Biochemist: What surface does this nanobody cover on its target, bacterial holo-[acyl-carrier-protein] synthase?

The target sequence is: MIIAIGIDLIEISRIEEVFSRQGERFARRVFTDAEVEYCEARASRFASYAARFAAKEAAMKALGTGWADGIAWRDIEVVRDERGTPSLELRGRALARLAEVGASKAHLSLTHSNDLAMAQVILEA

The starting nanobody is: DVQLVESGGGSVQAGGSLRLSCAASGKTSSLKGMGWFRQAPGKEREGVAAGERSSGRTYYADSVKGRFTVSLDNAENTVYLQMNSLKPEDTALYYCAAATYVYTRPYDDLLYKYWGQGTQVTVSS

Predicted structure:
Amino acid sequence: MIIAIGIDLIEISRIEEVFSRQGERFARRVFTDAEVEYCEARASRFASYAARFAAKEAAMKALGTGWADGIAWRDIEVVRDERGTPSLELRGRALARLAEVGASKAHLSLTHSNDLAMAQVILEA
Amino acid sequence: DVQLVESGGGSVQAGGSLRLSCAASGKTSSLKGMGWFRQAPGKEREGVAAGERSSGRTYYADSVKGRFTVSLDNAENTVYLQMNSLKPEDTALYYCAAATYVYTRPYDDLLYKYWGQGTQVTVSS
């Protein structure tokens, strides 16, 4: 049963602008070490970062979180499954919130084209 | 190219009220949201309250819910923070901030592009 859906669209250049202002501080707060390692190895590193940021935003929308939910950006990680397909791993407060809304799985799809990155998250019971 | 100027800070006894103002000037049409942050000595800067310009939606930290009210005056490009029932732990330097994009985490200071100088609020017991 579908519990909720979240989608996010973001400009890759917007993510690049945040990196130029905040540098490593942004990376450390938002992305896991594994995510940074993966993105820095890509030719289109900002597209990879933007897609992962969009994934975290889409997940937050699907979870329906408020201001003080205690969910850290890093609690929502984009990982790769056995086939190399991007998927979500939720930890800590994000995982607890998933159970609170009555879901057991979070599904992810990513894409990017030109200056746009998009992610969709579906929560399933 | 956007300047933010805070005012209204000062000293007050516990239980008292203050109203902060933040006037934006310059290329204000690009702004999508405005918010208030605070930093007490020896502590990290934290989000207090925020508002989205187009939707009018507002957000509050749990520690200030029911006591503080954020409001926006789009005609005057001004955001206000009405602070009631003030406590000594509200003592901090209060900053106005503005963003050109709306994100799911309005309390995350990394995503705000423009910042004011800060106005001191001191609450004595």
């Amino acid at each position: 049963m579908i519990i909720a859906i979240g989608i996010d669209l973001i400009e890759i250049s917007r993510i690049e602008e945040v990196f130029s202002r905040q540098g490593e501080r942004f990376a450390r707060r938002v992305f896991t070490d594994a995510e940074v390692e993966y993105c820095e190895a890509r030719a289109s590193r900002f597209a990879s970062y933007a897609a992962r940021f969009a994934a975290k935003e889409a997940a937050m929308k699907a979870l329906g979180t408020g201001w003080a939910d205690g969910i850290a950006w890093r609690d929502i990680e984009v990982v790769r499954d056995e086939r190399g397909t991007p998927s979500l791993e939720l930890r800590g407060r994000a995982l607890a919130r998933l159970a609170e809304v009555g879901a057991s799985k979070a599904h992810l799809s990513l894409t990017h084209s030109n200056d746009l990155a998009m992610a969709q998250v579906i929560l399933e019971a | 190219d956007v300047q933010l100027v805070e005012s209204g800070g000062g000293s007050v006894q516990a239980g008292g009220s203050l109203r902060l103002s933040c006037a934006a000037s310059g290329k204000t049409s690009s702004l999508k949201g405005m918010g208030w942050f605070r930093q007490a000595p020896g502590k990290e800067r934290e989000g207090v309250a925020a508002g989205e310009r187009s939707s009018g939606r507002t957000y509050y930290a749990d520690s200030v819910k029911g006591r503080f009210t954020v409001s926006l005056d789009n005609a005057e490009n001004t955001v206000y923070l009405q602070m009631n029932s003030l406590k000594p732990e509200d003592t901090a330097l209060y900053y106005c901030a503005a963003a050109t994009y709306v994100y799911t985490r309005p309390y995350d200071d990394l995503l705000y592009k423009y910042w004011g100088q800060g106005t001191q609020v001191t609450v004595s017991s």

Structural biologist: It covers a mostly helical face and an adjoining loop, mainly with CDR3. There the target mixes hydrophobic residues, including F26, F53, M60, W67 and W73, with the basic R14, R21, R25 and R29. Numbering is sequential along each chain, with no antibody scheme. Every structure and outcome here is computed, with nothing measured in a lab.

Biochemist: The first round makes L110K in CDR3. Would the nanobody hold the target more firmly?

Structural biologist: No, far less firmly, according to the prediction. Binder L110 lies against target Q22, R25, F26 and R29. The mutant can't be placed reliably, so its contacts are unknown, but a positive charge probably sits badly among arginines and a phenylalanine. The start remains the running best.

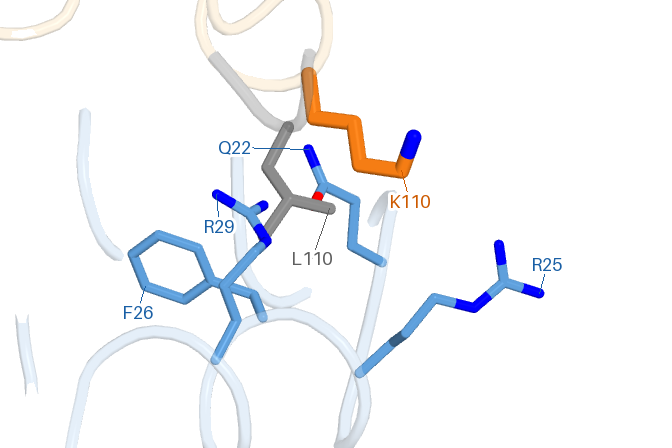
L110K beside target Q22, R25, F26 and R29, with the old side chain gray, the new one orange and target residues blue. Dashes in these pictures mark polar contacts in a single prediction; a bond that most other predictions lack is treated as absent in the text.

Biochemist: Is R57S, in CDR2, a stronger or weaker binder than the running best?

Structural biologist: Neither, it's predicted to be about on par, and it isn't kept. Neither side chain makes steady contact with the target. Elsewhere, binder Y103 gains a hydrogen bond to target R14, while binder Y107 loses its bond to the backbone of target W67.

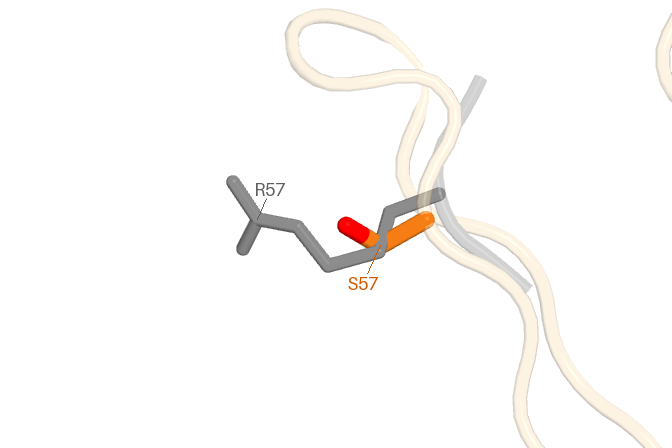
R57S, with no target residue close enough to draw.

Biochemist: Do Y101L, P106N and D108N, together in CDR3, make a gain-of-binding variant?

Structural biologist: No, it loses predicted binding and is dropped. L101 still touches target R14 but lacks tyrosine's hydrogen bond to the target's L9 backbone. N106 only grazes target W67, where proline packs, and N108 trades a salt bridge with target R29 for a hydrogen bond, also losing the bond to W73. The whole nanobody shifts too, so no single mutation can take the blame.

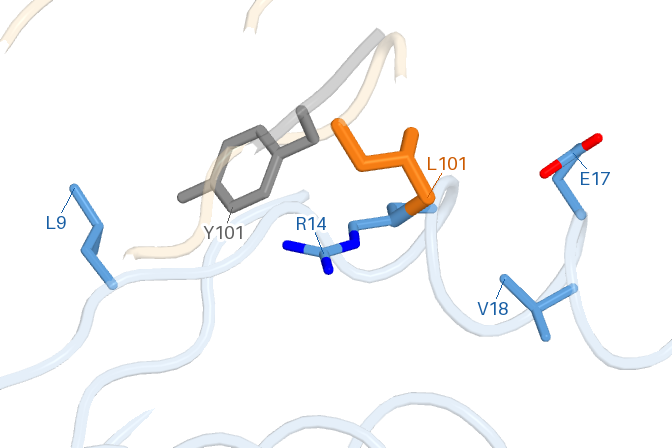
Y101L beside target L9, R14, E17 and V18.

Biochemist: With P106L, L110E and K113E in CDR3, would the hold be firmer?

Structural biologist: No, the modelled hold is less firm, so the start stays. The original proline rests on target W67, the leucine on the patch around F26, and the lysine on R21. Glutamates might seem suited to a basic surface, but the variant has no dependable placement to show what they do. Lost packing is one possible cause.

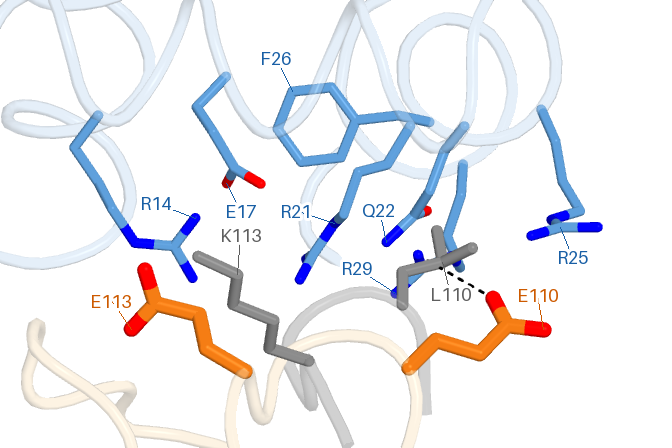
L110E and K113E near target R14, E17, R21, Q22, R25, F26 and R29.

Biochemist: Is L31I in CDR1, with Y103F and L110I in CDR3, stronger or weaker?

Structural biologist: Stronger in the prediction, and it becomes the running best. Binder position 31 has no steady contact either way, F103 stays against target F53, and I110 keeps to target Q22, R25 and F26. Binder L111 now reaches target F53, though binder Y107 loses its bond to the target's W67 backbone. The hydrophobic surfaces may fit better, but the credit belongs to the set.

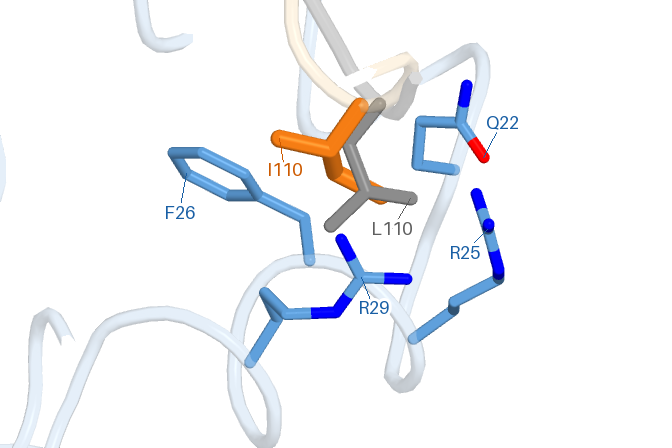
L110I beside target Q22, R25, F26 and R29.

Biochemist: Should D108I, in CDR3, count as a gain of binding?

Structural biologist: No, the computed effect is neutral, and aspartate stays. D108 forms a salt bridge with target R29 and a hydrogen bond to W73, whereas isoleucine packs against both. Binder D109 also loses its bridge to R29. Nonpolar contact may roughly repay the lost polar interactions.

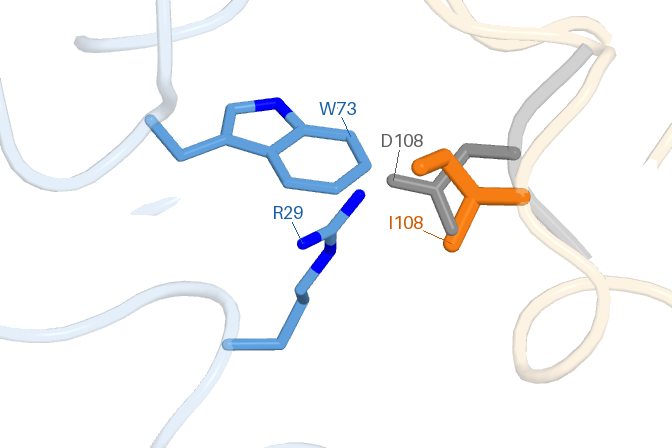
D108I beside target R29 and W73.

Biochemist: Would Y101F, which removes a hydroxyl from CDR3, give a firmer hold?

Structural biologist: Yes, a far firmer one is predicted, making this the running best. In the preceding design, Y101 hydrogen-bonds to target D8 and the L9 backbone and touches I10. Phenylalanine gives up those bonds and nestles against target I10, R14 and F53. The backbone of binder T100 gains a bond to R14, while binder F103 eases off F53. I infer that the ring, with no hydroxyl to satisfy, settles better into this hydrophobic spot.

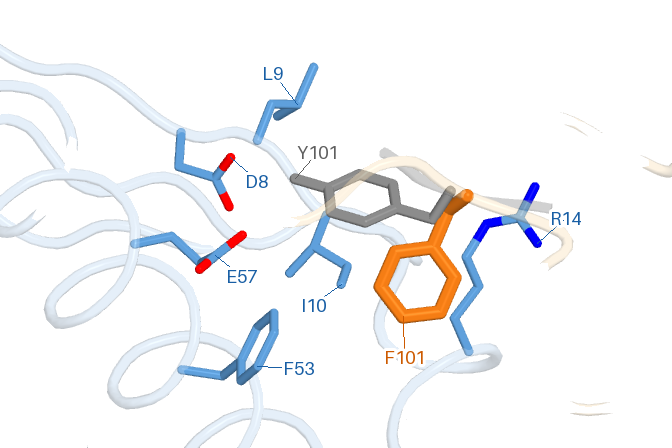
Y101F among target D8, L9, I10, R14, F53 and E57.

Biochemist: Next door, does T100K make a stronger or weaker binder?

Structural biologist: Weaker, as modelled, so threonine stays. T100 hydrogen-bonds to target R14 through both backbone and side chain, and lysine keeps only the backbone bond. Binder I110 also loses its backbone bond to target Q22. Replacing a hydroxyl partner of arginine with a like charge plausibly explains the loss.

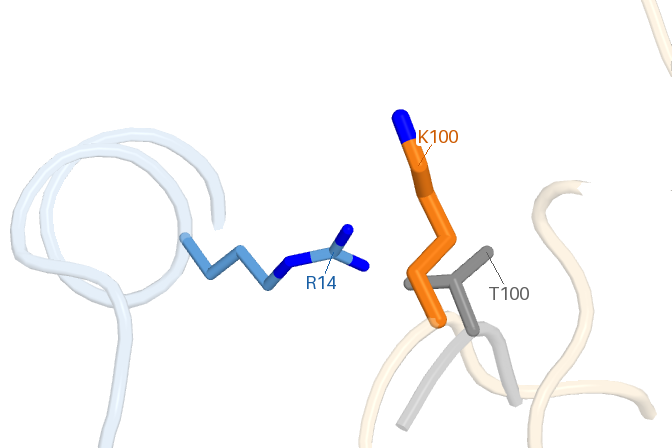
T100K beside target R14.

Biochemist: Is R105L, in CDR3, a gain-of-binding mutation?

Structural biologist: No, predicted binding is about unchanged, and it isn't carried forward. Leucine lies against target M60 and W73 as arginine does, but lacks its hydrogen bond to the I71 backbone. Binder Y107 takes up that bond, while binder T100 loses its side-chain bond to target R14. Arginine's aliphatic stem may matter more here than its charge.

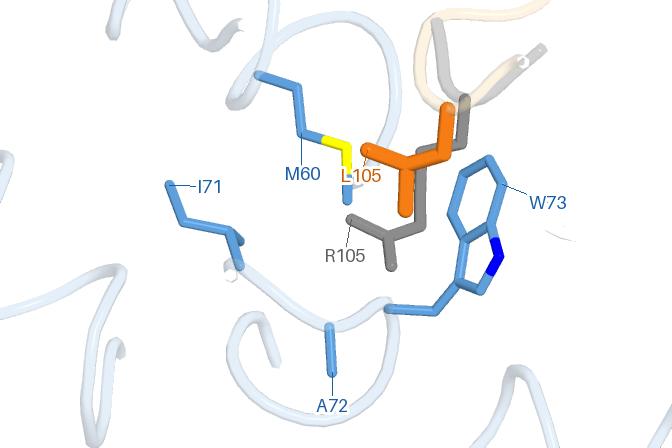
R105L beside target M60, I71, A72 and W73.

Biochemist: With Y112L, near the end of CDR3, would the nanobody grip more firmly?

Structural biologist: No, it's expected to grip far less firmly, and tyrosine stays. Both residues bond to target R21 through their backbone. The losses lie elsewhere: binder T100 loses its backbone bond to target R14, and binder F101 leaves target I10 and F53. Tyrosine may therefore support the loop's shape.

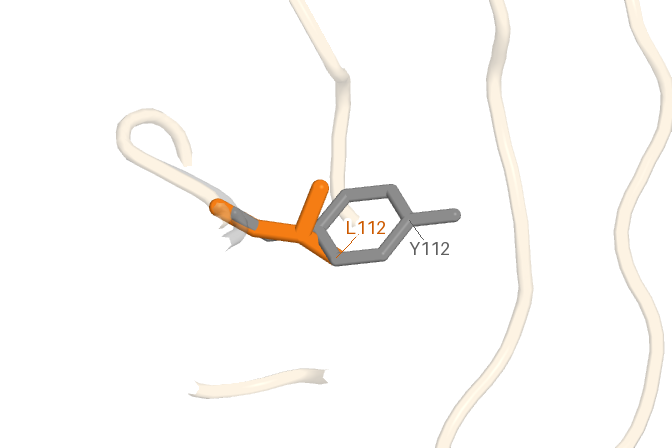
Y112L, with no target residue close enough to draw.

Biochemist: Is Y59Q in CDR2, with I110Y and Y112G in CDR3, stronger or weaker than the running best?

Structural biologist: Weaker by prediction, so it's discarded. Q59 keeps contact with target W67, adding a bond to its backbone and contact with G66. Y110 spreads to target V30, its backbone bond moving from Q22 to R21, and G112 keeps its own backbone bond to R21. However, binder T100 and T104 lose hydrogen bonds to target R14 and E57, respectively. Glycine may loosen the loop, but its effect isn't isolated.

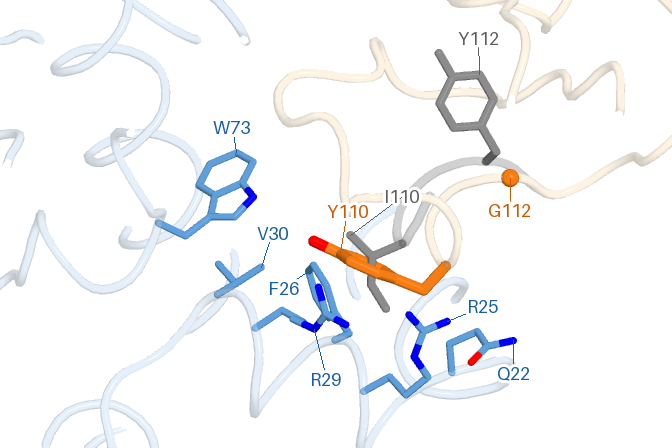
I110Y and Y112G with target Q22, R25, F26, R29, V30 and W73.

Biochemist: Should T104M, in CDR3, be considered a gain of binding?

Structural biologist: Yes, it gains predicted binding and becomes the running best. Methionine loses threonine's side-chain hydrogen bond to target E57, keeps the backbone bond, and lies against the same E57, M60 and K61. The longer, flexible side chain may cover their nonpolar parts better, though the contacts alone don't explain the gain.

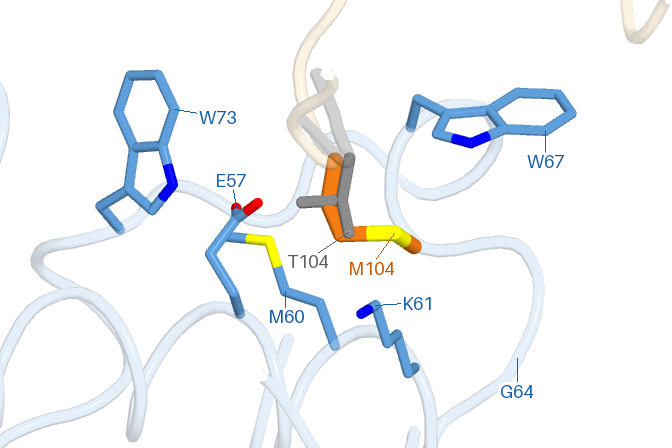
T104M among target E57, M60, K61, G64, W67 and W73.

Biochemist: Would E52D and R57S in CDR2, with M104T in CDR3, hold more firmly?

Structural biologist: No, less firmly in the prediction, and the running best stands. Binder position 52 has no steady contact either way, and serine 57 gives up only a glancing touch on target W67. T104 regains its side-chain bond to target E57. Since that reverses a mutation favored on its own, it's the likeliest cause.

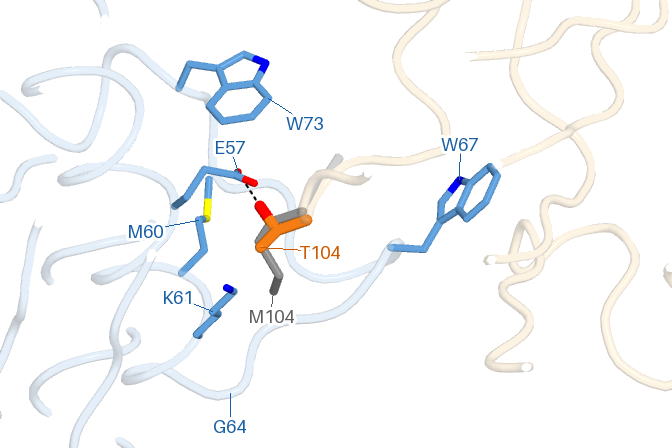
M104T among target E57, M60, K61, G64, W67 and W73.

Biochemist: And E52D and M104T with R105L, stronger or weaker?

Structural biologist: Weaker, as computed, and not kept. D52 makes no steady contact, T104 again bonds to target E57, and L105 keeps target M60 and W73 but loses A72 and the bond to I71. R105L alone is about neutral in an earlier round, so suspicion again falls on losing methionine.

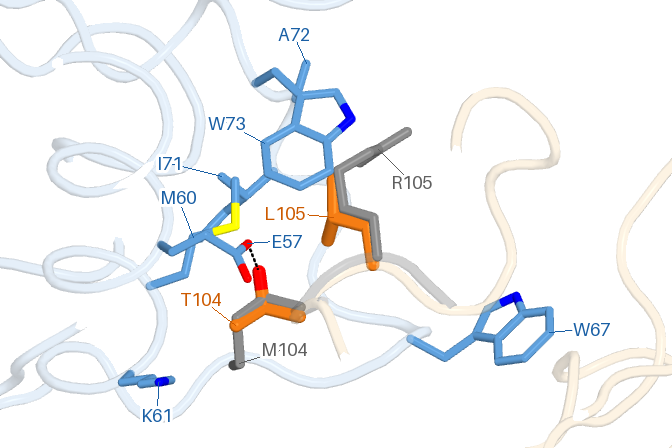
M104T and R105L beside target E57, M60, K61, W67, I71, A72 and W73.

Biochemist: Does Y112F qualify as a gain-of-binding mutation?

Structural biologist: No, the predicted loss is large, so tyrosine stays. In the running best, Y112 only brushes target R21, while F112 bonds to it through the backbone. Yet binder T100 loses its side-chain bond to target R14, and binder I110 its backbone bond to target Q22. The hydroxyl may help organize CDR3, although the target contacts don't show how.

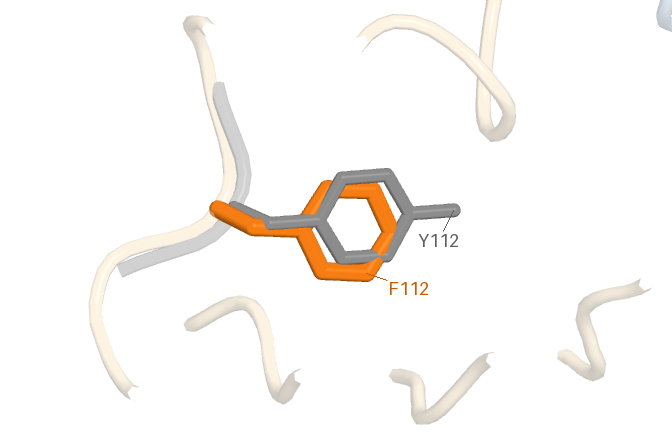
Y112F, with no target residue close enough to draw.

Biochemist: With T100S, F103W and D109Y in CDR3, would the hold be firmer?

Structural biologist: No, the modelled hold is far less firm, and the set is dropped. S100 keeps only the backbone bond to target R14, and W103, like phenylalanine, merely skims target F53 and E57. Y109 leans on target R29, giving up aspartate's salt bridges to R25 and R29. Losing that charge pairing could be costly, but these mutations aren't tried separately.

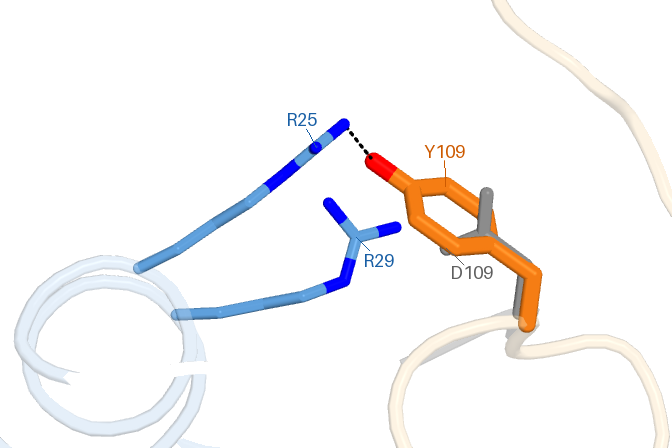
D109Y beside target R25 and R29.

Biochemist: Which design comes out best overall?

Structural biologist: The one carrying L31I, Y101F, Y103F, T104M and L110I. It's predicted to bind far better than the start, with a confidently modelled interface.

Its sequence is: DVQLVESGGGSVQAGGSLRLSCAASGKTSSIKGMGWFRQAPGKEREGVAAGERSSGRTYYADSVKGRFTVSLDNAENTVYLQMNSLKPEDTALYYCAAATFVFMRPYDDILYKYWGQGTQVTVSS

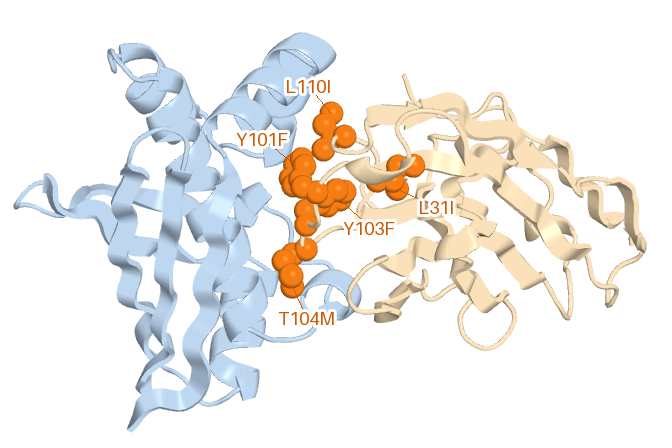
The whole final complex, with the target pale blue, the binder pale orange and side chains that differ from the start as orange spheres.

Biochemist: So what does this target want from a binder?

Structural biologist: The predictions favor a CDR3 that combines hydrophobic packing with well-placed polar groups. The clearest preferences are phenylalanine at 101, against target I10, R14, V18 and F53, and methionine at 104, against target E57, M60 and K61. Both give up side-chain hydrogen bonding and still come out ahead. Aliphatic residues at 110 and 111 cover the patch around target F26, while binder Y59, P106 and Y107 rest on target W67.

Among polar residues, they favor threonine at 100 for target R14 and, less certainly, aspartate at 109 for target R25 and R29. Binder positions 105 and 108 tolerate leucine and isoleucine, respectively, without gain. They argue against lysine at 100 or 110, beside the target's arginines, and against replacing binder Y112, which seems to matter greatly despite scarcely touching the target.